A lone tyrosine stands among the helical residues of a site on competence protein ComK from Sporosarcina, the target of a 66-residue minibinder. Around it lie nonpolar and charged side chains, with strands and loops alongside. All structures and binding outcomes described here were computed, and none was measured.

Target sequence: MTKKGELPINNELTTRYIITEKTFVLAPENAGNKIFTRVIEREKTLIVPKKPLHIVSRSCAEYGSDYETTLKASKVLFGNNRQKSPILLANSYGLPYIFLPTLSPQSDQNVWIAYHAIDLFSTDGLGTSVYFDNGQKFKTEISAPTLYRQFALARMIEKDFLKKREMANRSFFFFPANERPNNFPSL

Starting binder: MTKEEVIEKIVELNEKMNQYVPGFTDPEEFRKYLENFDLEELEEILEDFIEAADKAEKEFKKRKKK

Predicted starting complex, target first:
């Protein structure tokens, strides 16, 4: 058995990942001939042996949709020629998770960034650093004007989602709910 | 301001940002999308677009000076 002399790393390796409210960044990570994802969460970093877009697609499915359907929800803002559409995922409780891409989602170099985690952008050489609400920093090669526009579009998608959710909730209240569902079924 | 006035300001700022960041949608499609919001929501969106457009313009001018 060959002795490993690797430096200690903070990265966890996992075979599955679903986007949650803790997810800040999905960044491509080269692993030989494959591209994995370095997932940056609020408190830790993980390595997932899947491409960033695969994680996005699986997360869409977990939340009851699919990536193509989710992308269509953004098309009114971006048109059919768009490469950089923010996407909306909603968890089972109707909370919006919005992720913005830095490049085309089909690019092996694309990074997905959580709208809700962004505090500010700062110019950093030829690119832009994204600061998160906990002080963490992530460097990108994308210009600040591009990221500001992406952020504004993501906020519009958020407002649209919250408005539609509120309208749907009002419709339910026209039909009396006898009780809240129990966590465990009863007869 | 009226809902229509706020919408037109948002559309103007979006078109202005197209000078710096290509790829935004057609103004007519964007205007139709904005009609789905009420005035209070649109005023909040306007504040976001004002800030985004201001930041974009400042960064663009810095790059032109070099």

Every change was made in the binder. Each mutant was built on, and compared with, the best design up to that point, called the reference. The first reference was the starting binder, which could not be placed reliably on the target.

## Mutant 1: T25I

T25I replaced a loop threonine, whose contacts were unknown, with a nonpolar branched residue. The change was predicted to be about neutral and was not kept. I25 rested against target L153, a chemically suitable partner, but this brought no evident advantage.

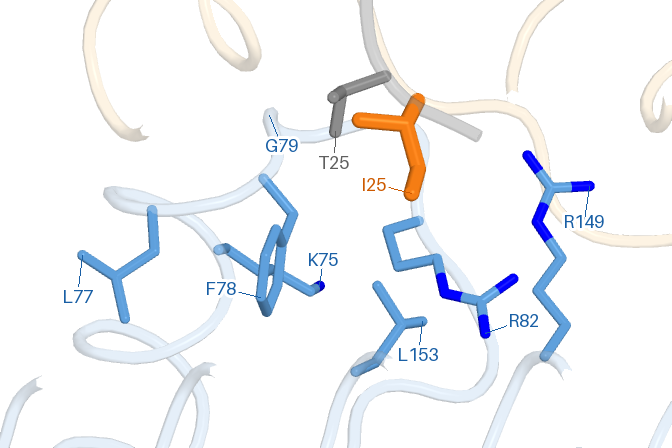
T25I near target L77, F78, R149 and L153, with the old side chain gray, the new one orange and target residues blue. In every panel, a dashed line is a polar contact in that particular model; only those that persist from model to model count as bonds in the text.

## Mutant 2: T25S and E41Y

T25S trimmed the same loop residue, and E41Y exchanged an acid in helix 3 for an aromatic ring. Neither original residue had known contacts. Together the changes were predicted to impair binding, and both were dropped. The mutant also lacked a dependable placement, so contacts offered no explanation.

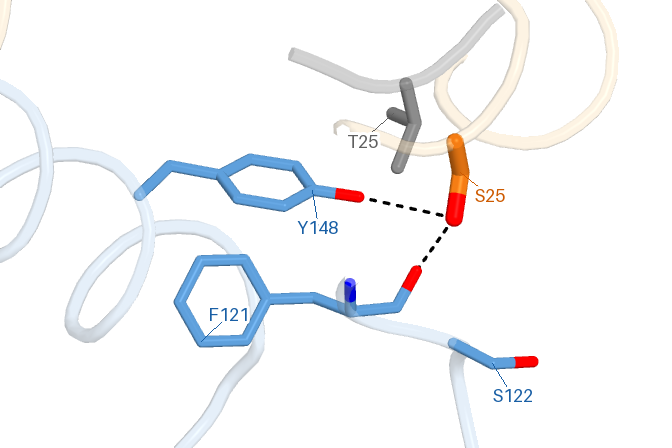
T25S near target F121, S122 and Y148, with the old binder superimposed on the new pose.

## Mutant 3: A52T

A52T added a branch and a hydroxyl to a helix 3 alanine with no assignable partners. It was predicted to be deleterious, and alanine stayed. The binding mode remained uncertain, although threonine's polarity and modest helix preference may have counted against it.

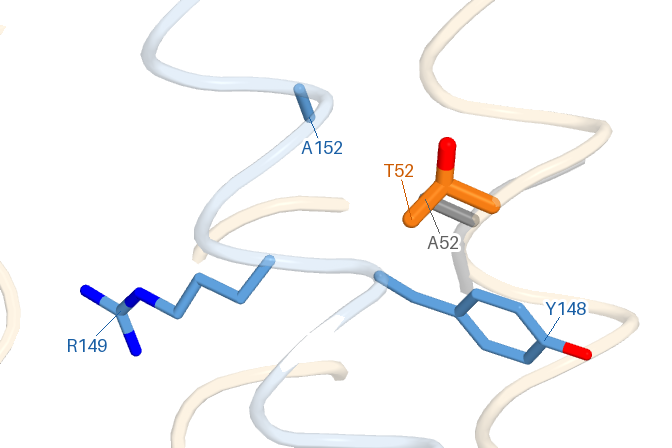
A52T with target Y148, R149 and A152.

## Mutant 4: N18W and E59N

N18W put a bulky ring in helix 1, while E59N shortened and neutralized an acid in helix 3. What the old residues touched was unresolved. The pair was predicted to diminish binding and was discarded. No reliable complex emerged, and the effect could not be assigned to either change.

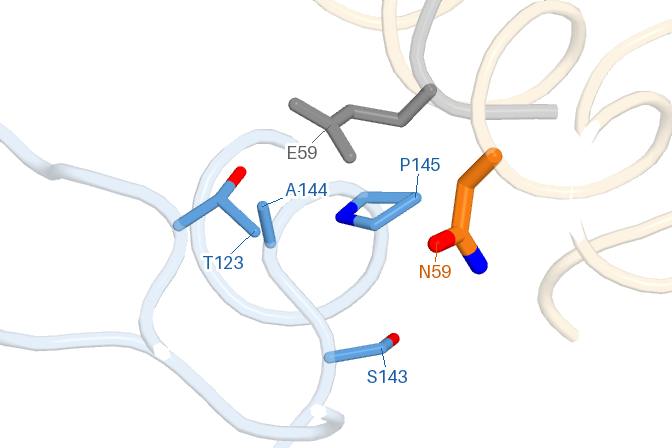
E59N with target T123, S143, A144 and P145.

## Mutant 5: R63L

R63L substituted leucine for an arginine late in helix 3 that had no established contacts. This change was predicted to improve binding, and the mutant became the reference. The binder now took a defined position, with L63 against L126 in a target loop. Pairing the leucines probably buried nonpolar surface that a charged arginine suited poorly.

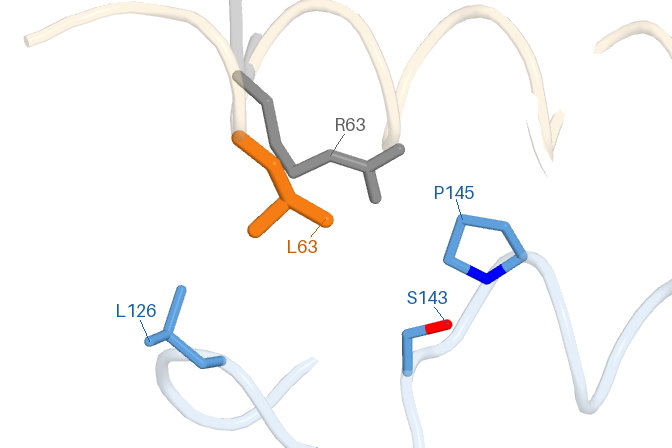
R63L with target L126, S143 and P145.

## Mutant 6: L34M and E59N

L34M altered a helix 2 leucine that grazed target M156. It came with E59N, at a glutamate that hydrogen-bonded to target T123 and lay against A144 and P145. The combination was predicted to impair binding severely and was rejected. The complex lost its defined arrangement. The shorter asparagine may have failed to reach T123, but a contribution from L34M could not be excluded.

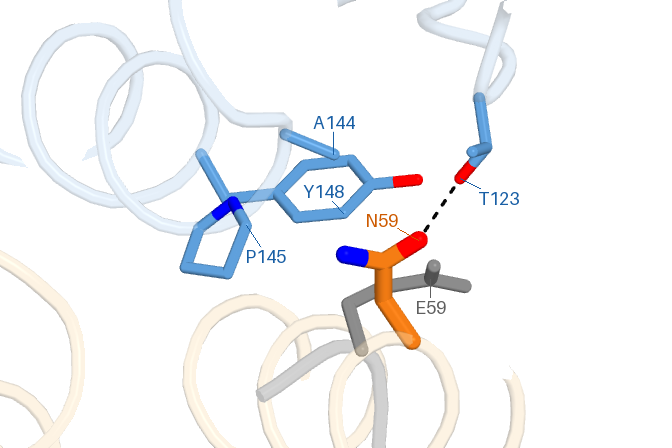
E59N with target T123, A144, P145 and Y148.

## Mutant 7: V21L

V21L enlarged a loop valine that sat against target P145, T146 and R149. Binding was predicted to be essentially unchanged, so valine was retained. L21 kept the contacts with T146 and R149 but not with P145, suggesting that the position accepted either aliphatic residue without rewarding extra size.

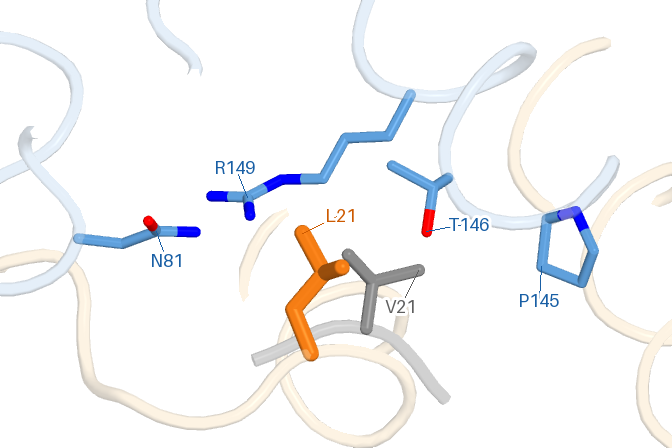
V21L with target N81, P145, T146 and R149.

## Mutant 8: D38M

D38M removed a negative charge from the loop before helix 3, where the aspartate only brushed target K163. It was predicted to boost binding and was carried into the reference. M38 made no consistent contact with the target, so the interface did not explain the gain. An effect on the binder's own loop was one possibility.

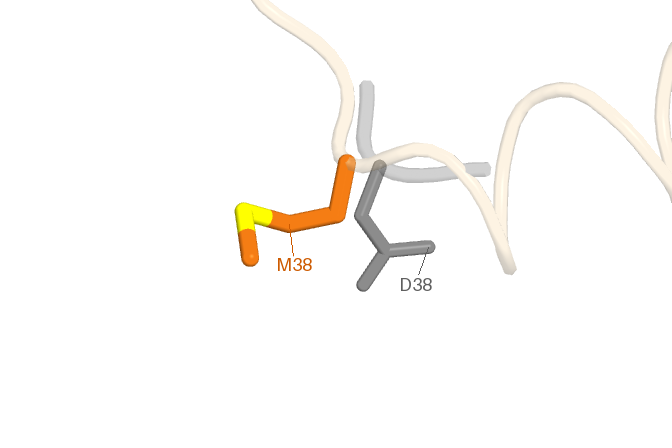
D38M, with no target residue near enough to be drawn.

## Mutant 9: F37I

F37I replaced a loop phenylalanine that lay across target M156, K159 and D160. The substitution was predicted to be strongly deleterious, and phenylalanine stayed. The mutant could no longer be positioned with confidence. A broad ring can cover both a methionine and the carbon chain of a lysine, and the compact isoleucine probably could not span that surface.

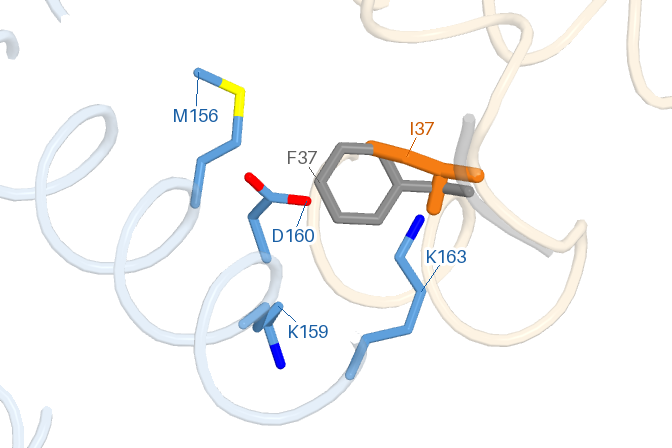
F37I with target M156, K159, D160 and K163, the mutant overlaid on the reference pose.

## Mutant 10: E59K

E59K reversed the charge of the helix 3 glutamate that hydrogen-bonded to target T123 beside A144 and P145. This change was predicted to diminish binding sharply and was not adopted. No dependable pose remained. Lysine's amine cannot accept a hydrogen bond, and asparagine in mutants 4 and 6 had less reach, so the position seemed to need an acceptor of glutamate's length.

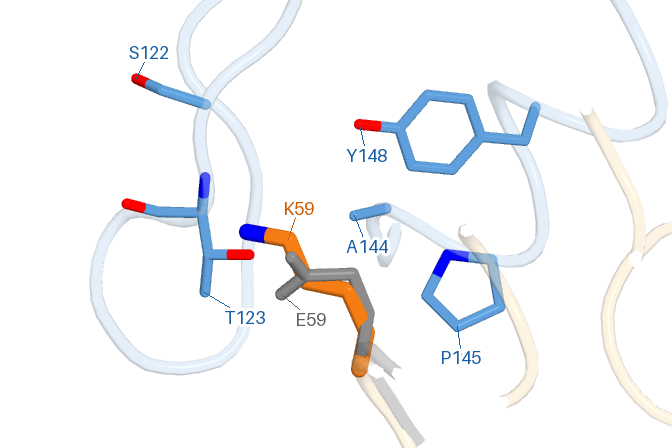
E59K with target S122, T123, A144, P145 and Y148, the mutant overlaid on the reference pose.

## Mutant 11: N36H and L63F

N36H changed a helix 2 residue whose backbone hydrogen-bonded to target K163, and L63F enlarged the leucine next to target L126. The double mutant was predicted to impair binding, leaving the reference as it was. H36 kept the backbone bond and formed another hydrogen bond to target D160, F63 still met L126, and binder F30 gained contact with target F78. These additions did not account for the decline, and neither change could be singled out.

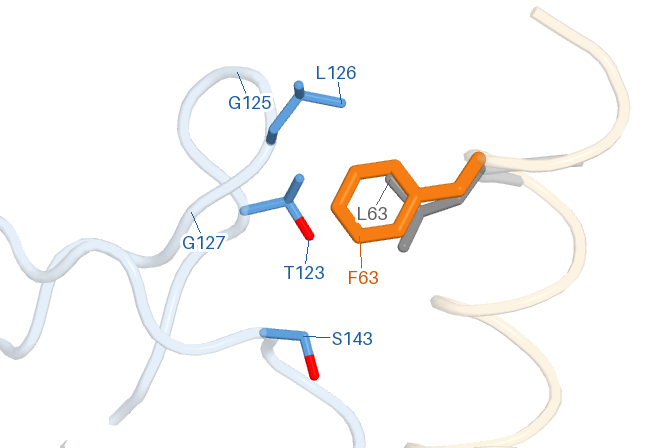
L63F with target T123, G125, L126 and S143.

## Mutant 12: E29A and F60Y

E29A truncated a helix 2 glutamate that skimmed target V76, and F60Y added a hydroxyl to a helix 3 ring in marginal contact with target P145. Jointly they were predicted to be beneficial, and both entered the reference. A29 lay lightly against V76 and L77, while Y60 remained at the fringe of P145. Removing a charge beside nonpolar residues may have helped, but the contacts changed little and the two effects were not separated.

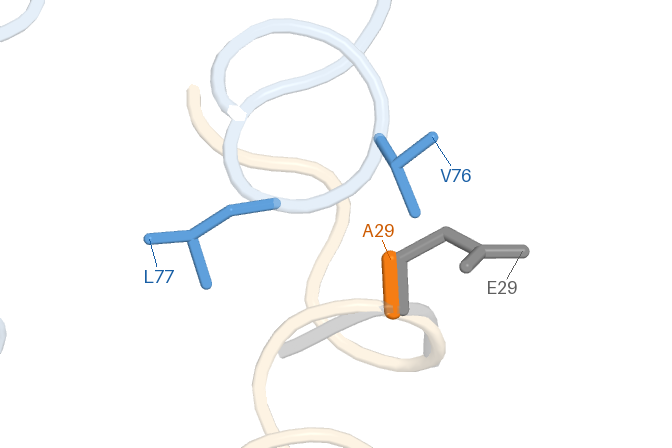
E29A with target V76 and L77.

## Mutant 13: K55M

K55M took the positive charge from a helix 3 lysine that lay along target Y148, keeping a long, flexible chain. It was predicted to impair binding greatly and was set aside. The binder's placement became uncertain. Because methionine can also lie against a ring, the loss suggested that the amine mattered, perhaps through attraction to the aromatic face or to nearby acids in the binder.

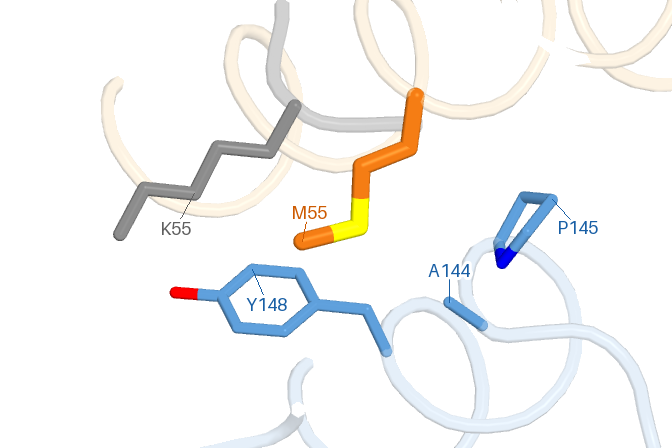
K55M with target A144, P145 and Y148.

## Mutant 14: F24Y

F24Y added a hydroxyl to a loop phenylalanine resting on target N81. The change was predicted to diminish binding, so phenylalanine was kept. Y24 met the same asparagine without gaining a hydrogen bond to the target. The contacts gave no clear reason, though partly burying an unpaired hydroxyl could have carried a cost.

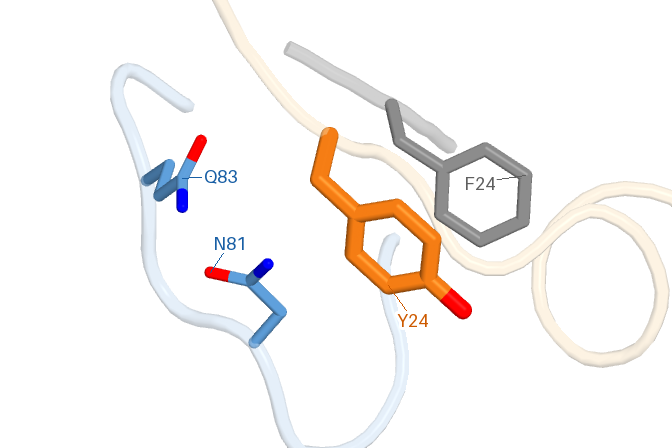
F24Y with target N81 and Q83.

## Mutant 15: A52I

A52I enlarged the helix 3 alanine, which in the reference only just reached target Y148 and A152. It was predicted to boost binding and was adopted. I52 nestled against target Y148, F151 and A152. Elsewhere, binder M17 gained contact with A152, and binder Y20 met P145 and hydrogen-bonded through its backbone to T146. Binder V21, F37 and F49 lost contact with target P145, D160 and L153, respectively.

Isoleucine probably filled a nonpolar hollow and slightly reseated the binder. Threonine in mutant 3 was also branched but was smaller and polar, consistent with a need for hydrophobic bulk, although it was tested in an earlier background.

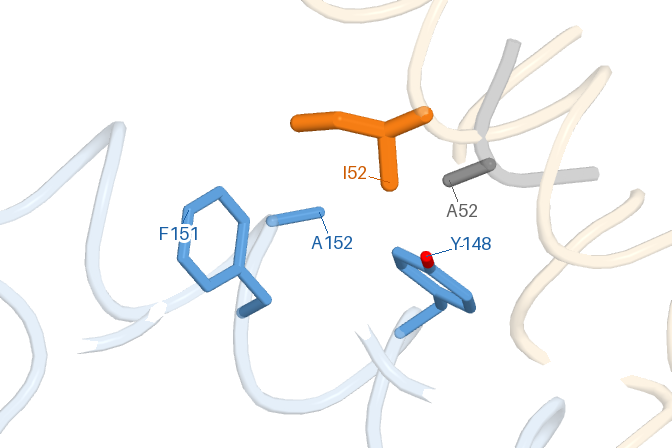
A52I with target Y148, F151 and A152.

## Final design

Mutant 15 was the best design overall, carrying E29A, D38M, A52I, F60Y and R63L. It was predicted to bind far better than the starting binder, and its interface was modelled with confidence.

Final binder: MTKEEVIEKIVELNEKMNQYVPGFTDPEAFRKYLENFMLEELEEILEDFIEIADKAEKEYKKLKKK

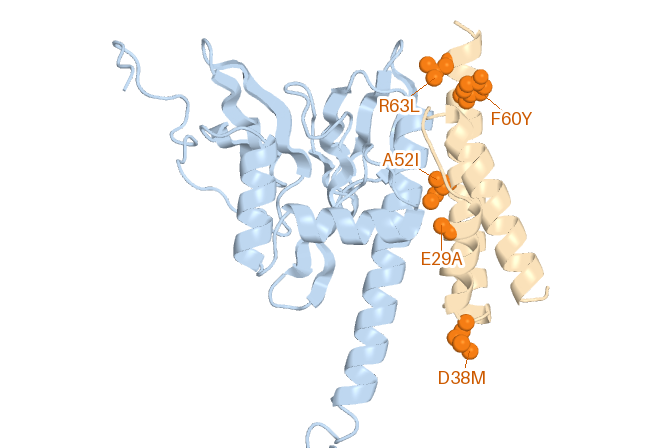
The whole final complex, with the target pale blue, the binder pale orange and side chains that differ from the start as orange spheres.

## What the target asked of a binder

The predictions favored nonpolar coverage of the target helix bearing Y148, with polar anchors at either end. At the center, they favored a bulky aliphatic residue at binder position 52, against target Y148, F151 and A152, and lysine at 55 along Y148. At one end, they favored glutamate at 59 to hydrogen-bond with target T123, and leucine at 63 beside target L126. At the other, they favored phenylalanine at 37, over target M156 and K163.

The final model also placed binder F30, Y33, I45 and F49 around target M156. Binder E41, E44 and D48 formed salt bridges with the basic patch of target R155, K159 and K163, and binder N18 hydrogen-bonded to target R149. None of these binder residues was changed alone, so their importance was inferred from the structure.

The predictions argued most strongly against isoleucine at 37, methionine at 55 and lysine at 59, and also against threonine at 52 and tyrosine at 24. Asparagine at 59 was disfavored only in combinations. Larger aliphatic residues at 21 and 25 brought no predicted gain, whereas methionine at 38 and the pair of A29 and Y60 were favored despite little direct contact.